Researcher: The target is an iron-binding zinc finger CDGSH type domain-containing protein, possibly just one domain of it: MSDEPLVEIKVRDDGPYKVTGPVRLIDADGAPYTLPEGSAIALCRCGQSATKPFCDASHRTAGFTSCERAERVE

The starting design is a 90-residue minibinder: SNHSIQYRIFKRIAKIVAKRNGLSENSKPSRKALKELARLAAKAFGFPEFSDKELDIGANRVLRLYKKYGKLSKKRIFRNIMQFLIVNYD

Computed backbone of the complex, before any changes:
């Protein structure tokens, strides 16, 4: 049994979620999106993309700021 | 969204590239045209300069979609070019 996740989601500073690995992305009705080519996709976090749910770099012109860090454990 | 500056800039770049390659905006772009489009988009949106090999990879992704679907909207081309630049910048 795999102990590691097959999919990685990175919360980029001031930018999108970067999703690496195999995923199905579905809308609110369960219908799948056609994914961009490649092993990774970037999903909008700023709310301003013209190609939602996919990032189009609008976060840069929108002045989006968000620097998130996971809770640290000793 | 009607306030996406990125898409408006991309459309302007696409017009320039189409003219340089003797293509209408709606015709299937060549590999060379797609690489130029990706290069200009990367520059316009502040990404570092990509190597010719990297641009070839990005262009091939779009060409595969043309092979699969026969035709692509400008928005679909935009999405795929931008996703390539964004995920490979980091």
């Amino acid at each position: 049994m795999s102990d590691e996740p097959l999919v990685e989601i990175k919360v980029r500073d001031d930018g999108p979620y970067k999703v690496t690995g195999p995923v199905r992305l579905i809308d609110a009705d369960g219908a799948p999106y056609t994914l961009p080519e490649g092993s990774a996709i970037a999903l909008c976090r700023c709310g301003q993309s013209a190609t939602k749910p996919f990032c189009d770099a609008s976060h840069r012109t929108a002045g989006f700021t968000s620097c998130e860090r996971a809770e640290r454990v000793e | 969204s009607n306030h996406s500056i990125q898409y408006r800039i991309f459309k302007r770049i696409a017009k320039i590239v189409a003219k340089r390659n003797g293509l209408s905006e709606n015709s299937k772009p060549s590999r060379k045209a797609l690489k130029e489009l990706a290069r200009l988009a990367a520059k316009a949106f502040g990404f570092p300069e990509f190597s010719d090999k990297e641009l070839d990879i990005g262009a091939n992704r779009v060409l595969r979609l043309y092979k699969k679907y026969g035709k692509l909207s400008k928005k679909r081309i935009f999405r795929n070019i931008m996703q390539f630049l964004i995920v490979n910048y980091d």

Where do they meet?

Modeller: Mostly on the target's loops. Binder helix 4 lies across target P36, A42, T51 and F54 to A57, while helix 3 meets target E37. The binder's N-terminal region and the loop after helix 2 reach a short target helix, S58 to T61. All the structures and shifts in binding here are predictions, not measurements. Each variant is compared with the template, meaning the best design so far.

Researcher: Do the binder changes R64L and I86M reduce binding to the target?

Modeller: No, predicted binding holds, and the template stays. In helix 3, L64 gives up the salt bridge to target E37. In helix 4, M86 keeps the backbone hydrogen bond to target R12 and trades packing on A42 and D56 for P16 and H59. The salt bridge may be dispensable, or the changes may offset each other.

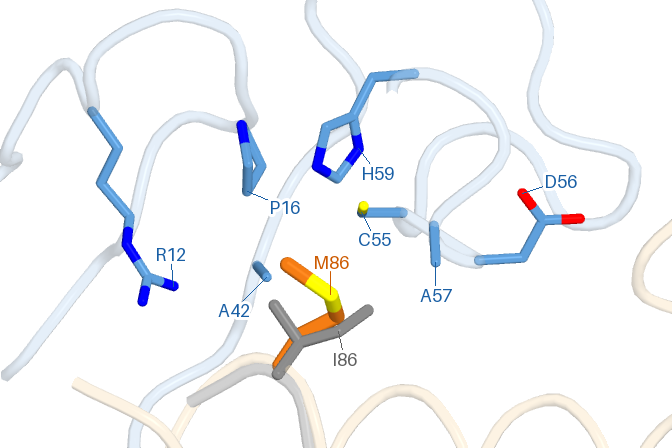
I86M, with the old side chain gray, the new one orange, and target residues including R12, P16, A42 and H59 blue. Throughout, dashed lines are the polar contacts of just the one model drawn; the text follows the consensus of the predictions, so the two can differ.

Researcher: If N80R and I86W were made, would binding suffer?

Modeller: Yes, it is predicted to suffer badly. In the template, N80 rests against target P36, and I86 against A42 and C55 to A57. The variant cannot be placed reliably on the target, so its contacts are unknown. Crowding by the larger side chains is plausible, but neither can be singled out.

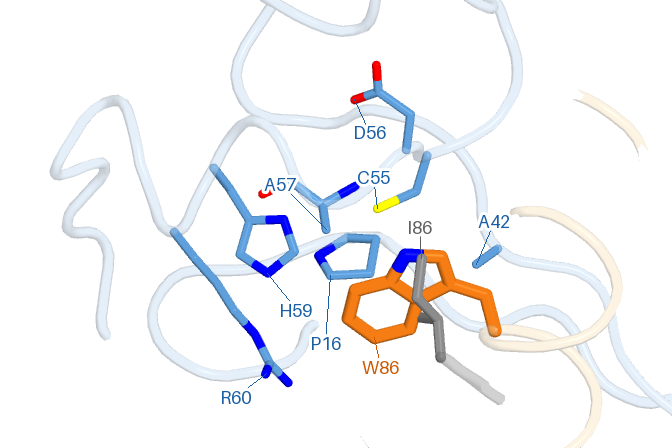
I86W among target P16, A42, C55, D56 and A57.

Researcher: What do N80M and Q83L do to binding?

Modeller: They weaken it in the prediction, and no dependable bound structure emerges. Binder N80 and Q83 both touch target P36, and Q83 also meets A42 and F54 and hydrogen-bonds to the backbone of A42 and C55. A leucine side chain cannot make those bonds, which is a likely cost, although M80 may contribute.

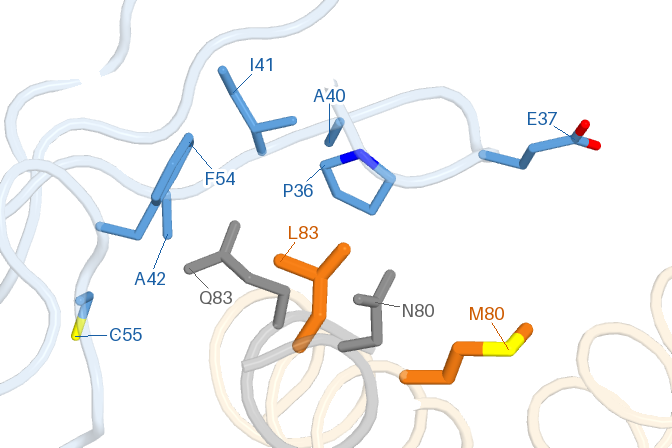
Q83L and N80M beside target P36, A42, F54 and C55.

Researcher: Is the L65A variant worse at binding than the template?

Modeller: No, it is computed to be equivalent, and it is not adopted. L65 in helix 3 leans on target E37, which alanine hardly reaches. Elsewhere, binder D90 gains a backbone hydrogen bond to target R12. The leucine contact seems to be worth little.

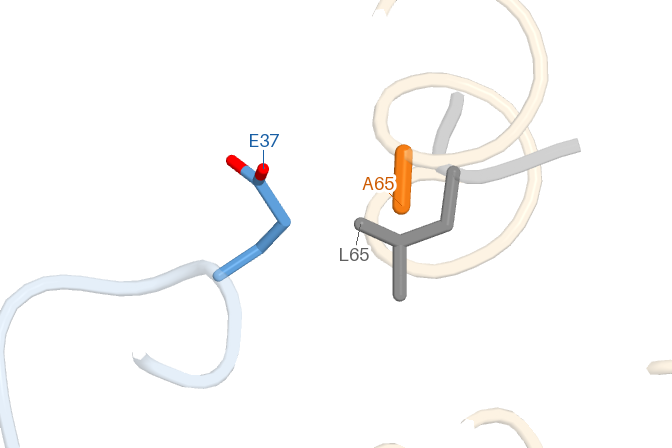
L65A next to target E37.

Researcher: Do N80Q and I86V reduce binding?

Modeller: No, they increase predicted binding, and both enter the template. Q80, one carbon longer than asparagine, keeps target P36 and reaches E37, hydrogen-bonding to its backbone. The smaller V86 retains target R12, C55 and A57 and exchanges A42 and D56 for P16. Binder R61, R64 and R79 also gain packing along target P36 to G38. That loop may be better seated, but the credit belongs to the pair.

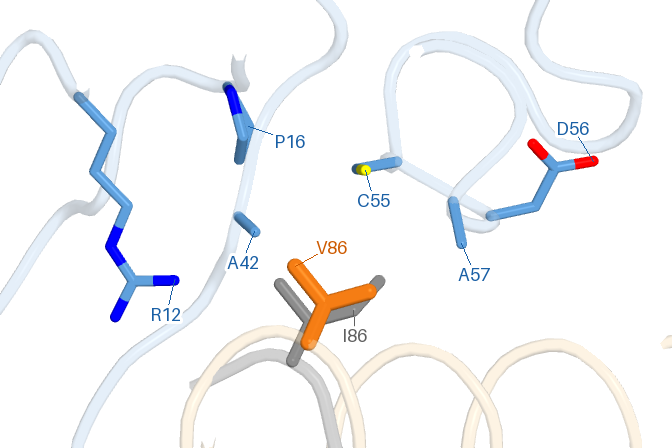
I86V with target R12, P16, A42, C55, D56 and A57.

Researcher: If N2D and Q6R were made, would binding suffer?

Modeller: Yes, modelled binding suffers. Binder position 2 has no lasting contact either way. In helix 1, R6 keeps glutamine's contacts with target S58 and T61 and adds packing and a backbone hydrogen bond at A57. Those added contacts do not explain the loss.

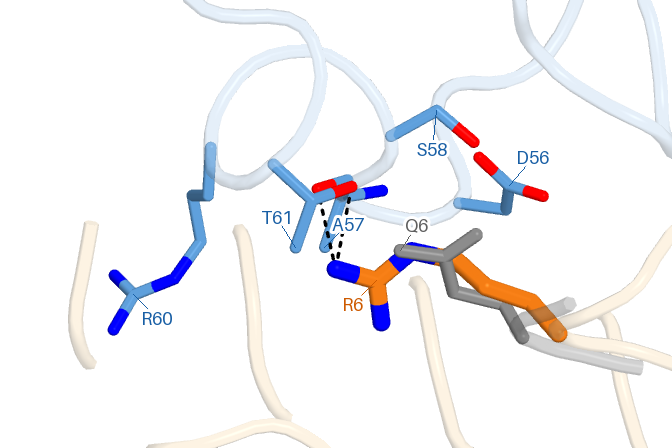
Q6R near target A57, S58 and T61.

Researcher: What do L65V and V86D do to binding?

Modeller: They are predicted to weaken it greatly, leaving no trustworthy placement of the binder. In the template, L65 touches target E37, and V86 sits against P16, C55 and A57. Since position 65 tolerates alanine, I suspect the aspartate: burying a charge against those largely nonpolar residues would be costly.

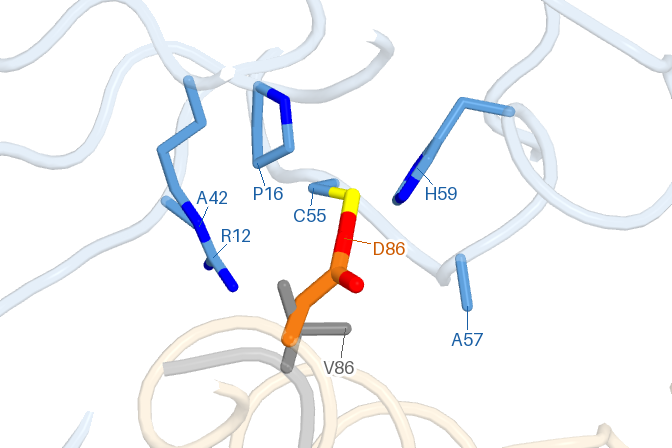
V86D among target P16, C55, A57 and H59.

Researcher: Is the R61E variant worse at binding than the template?

Modeller: No, it is predicted to be better, and it becomes the template. Both side chains lie against target E37 and G38 from helix 3, so the contacts offer no explanation. Charge alone would suggest the opposite result beside a target glutamate.

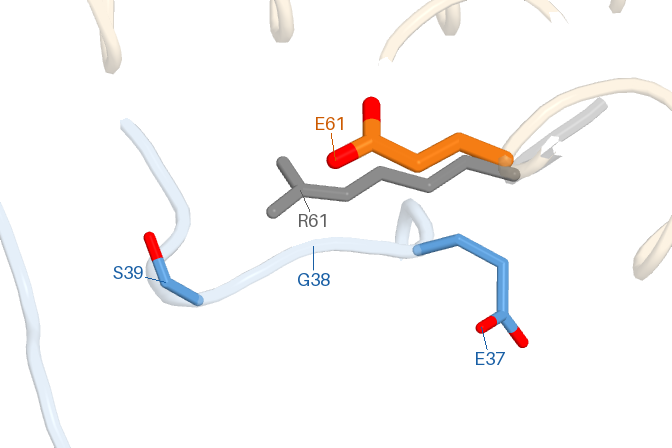
R61E beside target E37, G38 and S39.

Researcher: Do F47V and F78K reduce binding?

Modeller: Yes, computed binding falls sharply. Binder F47, in the loop after helix 2, covers target A57 and R60, while F78 in helix 4 covers T51 and D56. Both replacements only graze the target. Binder F45 also loses its backbone hydrogen bond to target R60, and binder Q6 its hold on target D56. Lost aromatic packing is a likely cause, at either position or both.

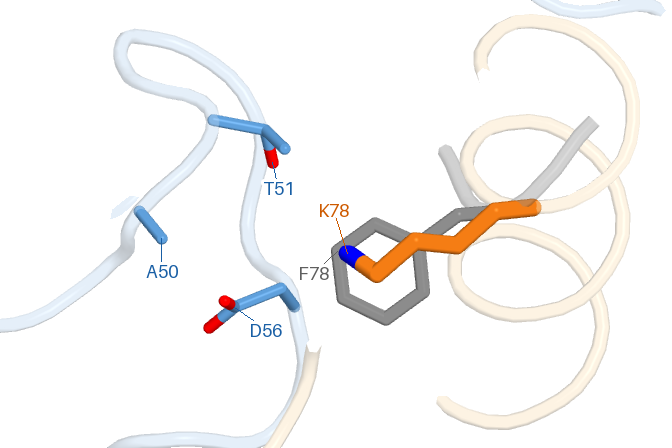
F78K near target A50, T51 and D56.

Researcher: If N2L and F47I were made, would binding suffer?

Modeller: No, it is expected to hold steady, and the template stays. L2 loses a faint contact with target A50, and I47 only brushes A57 and R60. Close packing at binder position 47 therefore looks optional, which points toward F78K in the previous variant without proving it.

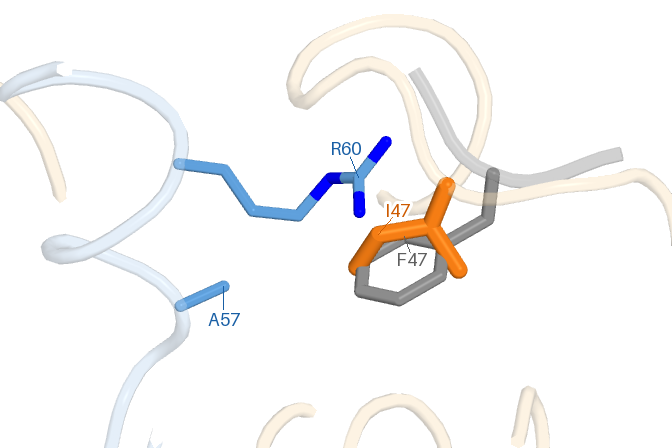
F47I beside target A57 and R60.

Researcher: What does D90E do to binding?

Modeller: Nothing notable in the prediction, so D90 stays. In the template, this terminal residue has a backbone hydrogen bond to target R12, a hydrogen bond to H59 and a salt bridge with R60. E90 merely rests against R12. Polar bonds at a chain end may add little because water competes for them.

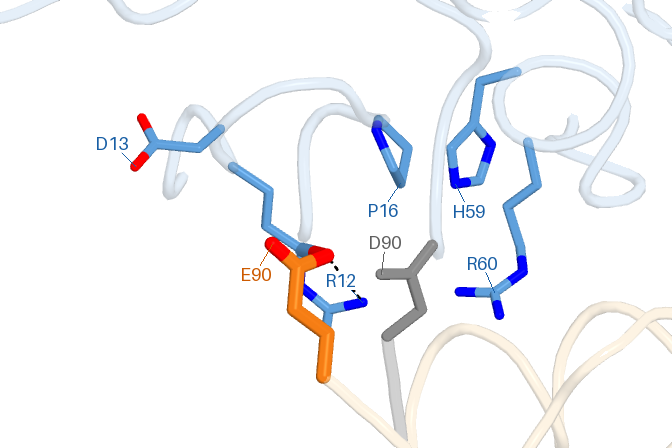
D90E with target R12, H59 and R60.

Researcher: Is the Q6P variant worse at binding than the template?

Modeller: No, it is modelled as better, and P6 is carried forward. Glutamine hydrogen-bonds to target T61 and the backbone of D56, whereas proline simply lies against D56, S58 and T61. Binder S4 gains a hydrogen bond to target D56, and binder I5 gains contact with target T61. Proline often suits a helix's first turn, and its rigidity may position these neighbours.

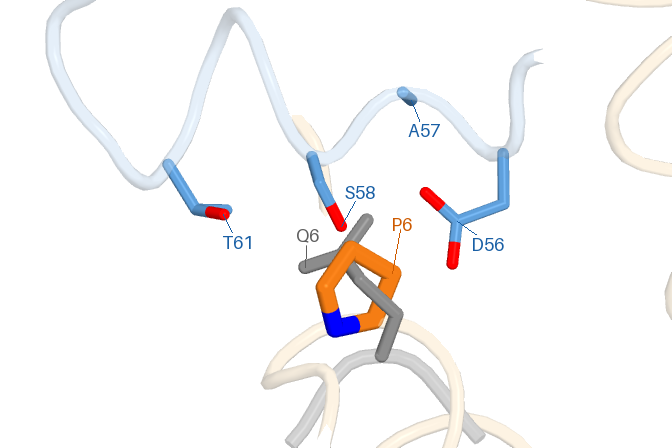
Q6P beside target D56, S58 and T61.

Researcher: Do F78H and R79E reduce binding?

Modeller: Yes, predicted binding drops steeply. H78 scarcely reaches target T51 and D56. Binder R79 hydrogen-bonds to the backbone of target T34 and spans P36, T51 and F54, but E79 keeps only F54. Binder residues 4 to 6 lose contacts too. Both changes thin the packing of helix 4, so they may share the blame.

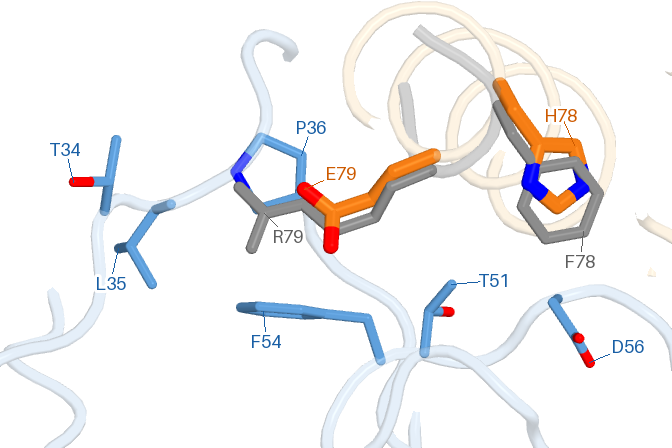
R79E and F78H with target T34, P36, T51, F54 and D56.

Researcher: If E61L and L65A were made, would binding suffer?

Modeller: No, it is actually predicted to improve, and both join the template. L61 touches target G38 as well as E37, where glutamate in the latest template meets only E37. A65 nearly lets go of target E37, and binder K75 gains packing on target A50. L65A alone is neutral in an earlier template, so leucine at 61 is the likelier contributor, perhaps by fitting the loop without placing a negative charge beside it.

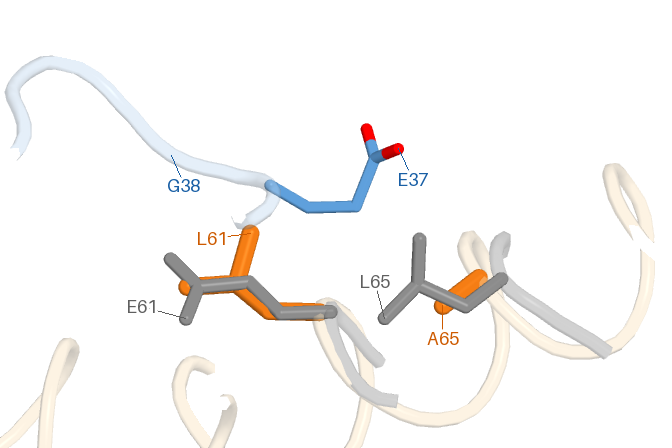
E61L and L65A beside target E37 and G38.

Researcher: What do S4E and V86Y do to binding?

Modeller: They weaken modelled binding severely. E4 still touches target A50 but loses serine's hydrogen bond to D56. Y86 leaves target P16 and gains bonds to R12 and R60, while binder G46 and F47 lose their contacts with that R60. The large ring may displace this binder loop, though the lost serine bond could matter as well.

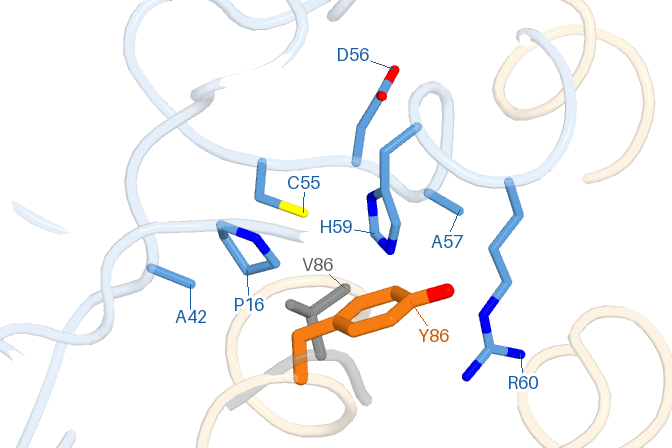
V86Y among target P16, C55, A57, H59 and R60.

Researcher: Is the variant with S1G and R79I worse at binding than the template?

Modeller: Yes, it is predicted to be worse. G1 loses only glancing contacts with target S49, A50 and K52. I79 keeps target T51 and F54 but gives up P36 and the bond to the T34 backbone. Binder R76 picks up a bond to that backbone, while binder K75 loses target A50. Arginine's reach seems useful here.

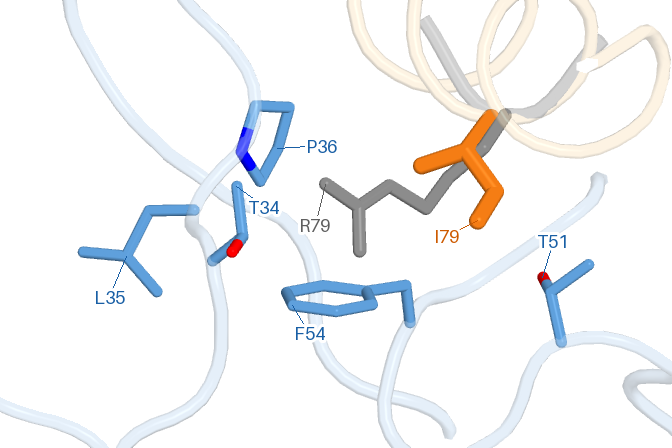
R79I with target T34, P36, T51 and F54.

Researcher: Do S1I and L61I reduce binding?

Modeller: Yes, by a large margin in the prediction. I1 loses the same faint contacts as glycine. I61 keeps target E37 but loses G38, and binder R64 loses its packing and salt bridge with E37. Isoleucine branches nearer the backbone and may sit poorly in helix 3. Still, the variant containing R64L tolerates losing that bridge, so the contacts do not fully explain the size of the drop.

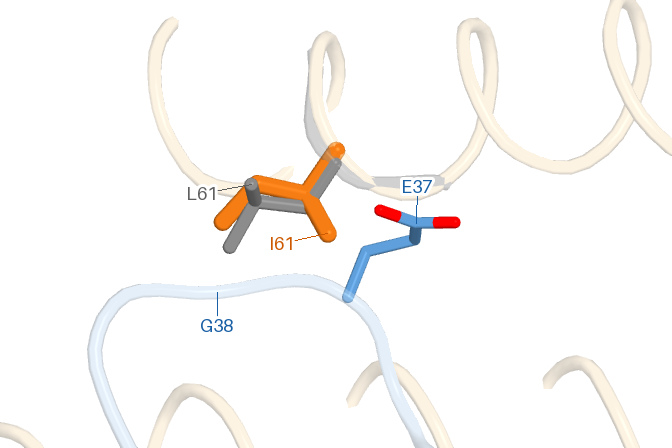
L61I beside target E37 and G38.

Researcher: Which design is best overall?

Modeller: The one carrying Q6P, R61L, L65A, N80Q and I86V relative to the start. It is predicted to bind far better than the starting design, with a confidently modelled interface: SNHSIPYRIFKRIAKIVAKRNGLSENSKPSRKALKELARLAAKAFGFPEFSDKELDIGANLVLRAYKKYGKLSKKRIFRQIMQFLVVNYD

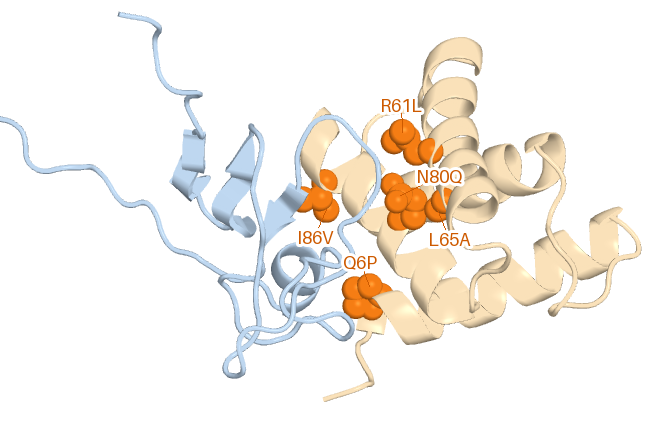
The final complex, with the target pale blue, the binder pale orange and side chains that differ from the start as orange spheres.

Researcher: What does this target want from a binder?

Modeller: The predictions favor an interface carried by binder helix 4, although most evidence there comes from paired changes. They favor phenylalanine at 78 over target T51 and D56, and a long arginine at 79 reaching target T34. Glutamines suit 80 and 83, where their amides bond to the target backbone at E37, A42 and C55. Position 86 suits a modest nonpolar side chain, such as valine, against target P16, C55 and A57.

Elsewhere on the binder, they favor proline at 6, with S4 bonding to target D56, and leucine at 61 against target E37 and G38. Binder positions 47, 65 and 90 look more forgiving, accepting isoleucine, alanine and glutamate respectively.

They disfavor variants with a large aromatic or aspartate at 86, lysine or histidine at 78, a shorter residue at 79, leucine at 83, arginine at 6, or arginine or isoleucine at 61. Overall, close fit and hydrogen bonds to the target backbone appear to guide predicted binding better than matching opposite charges does.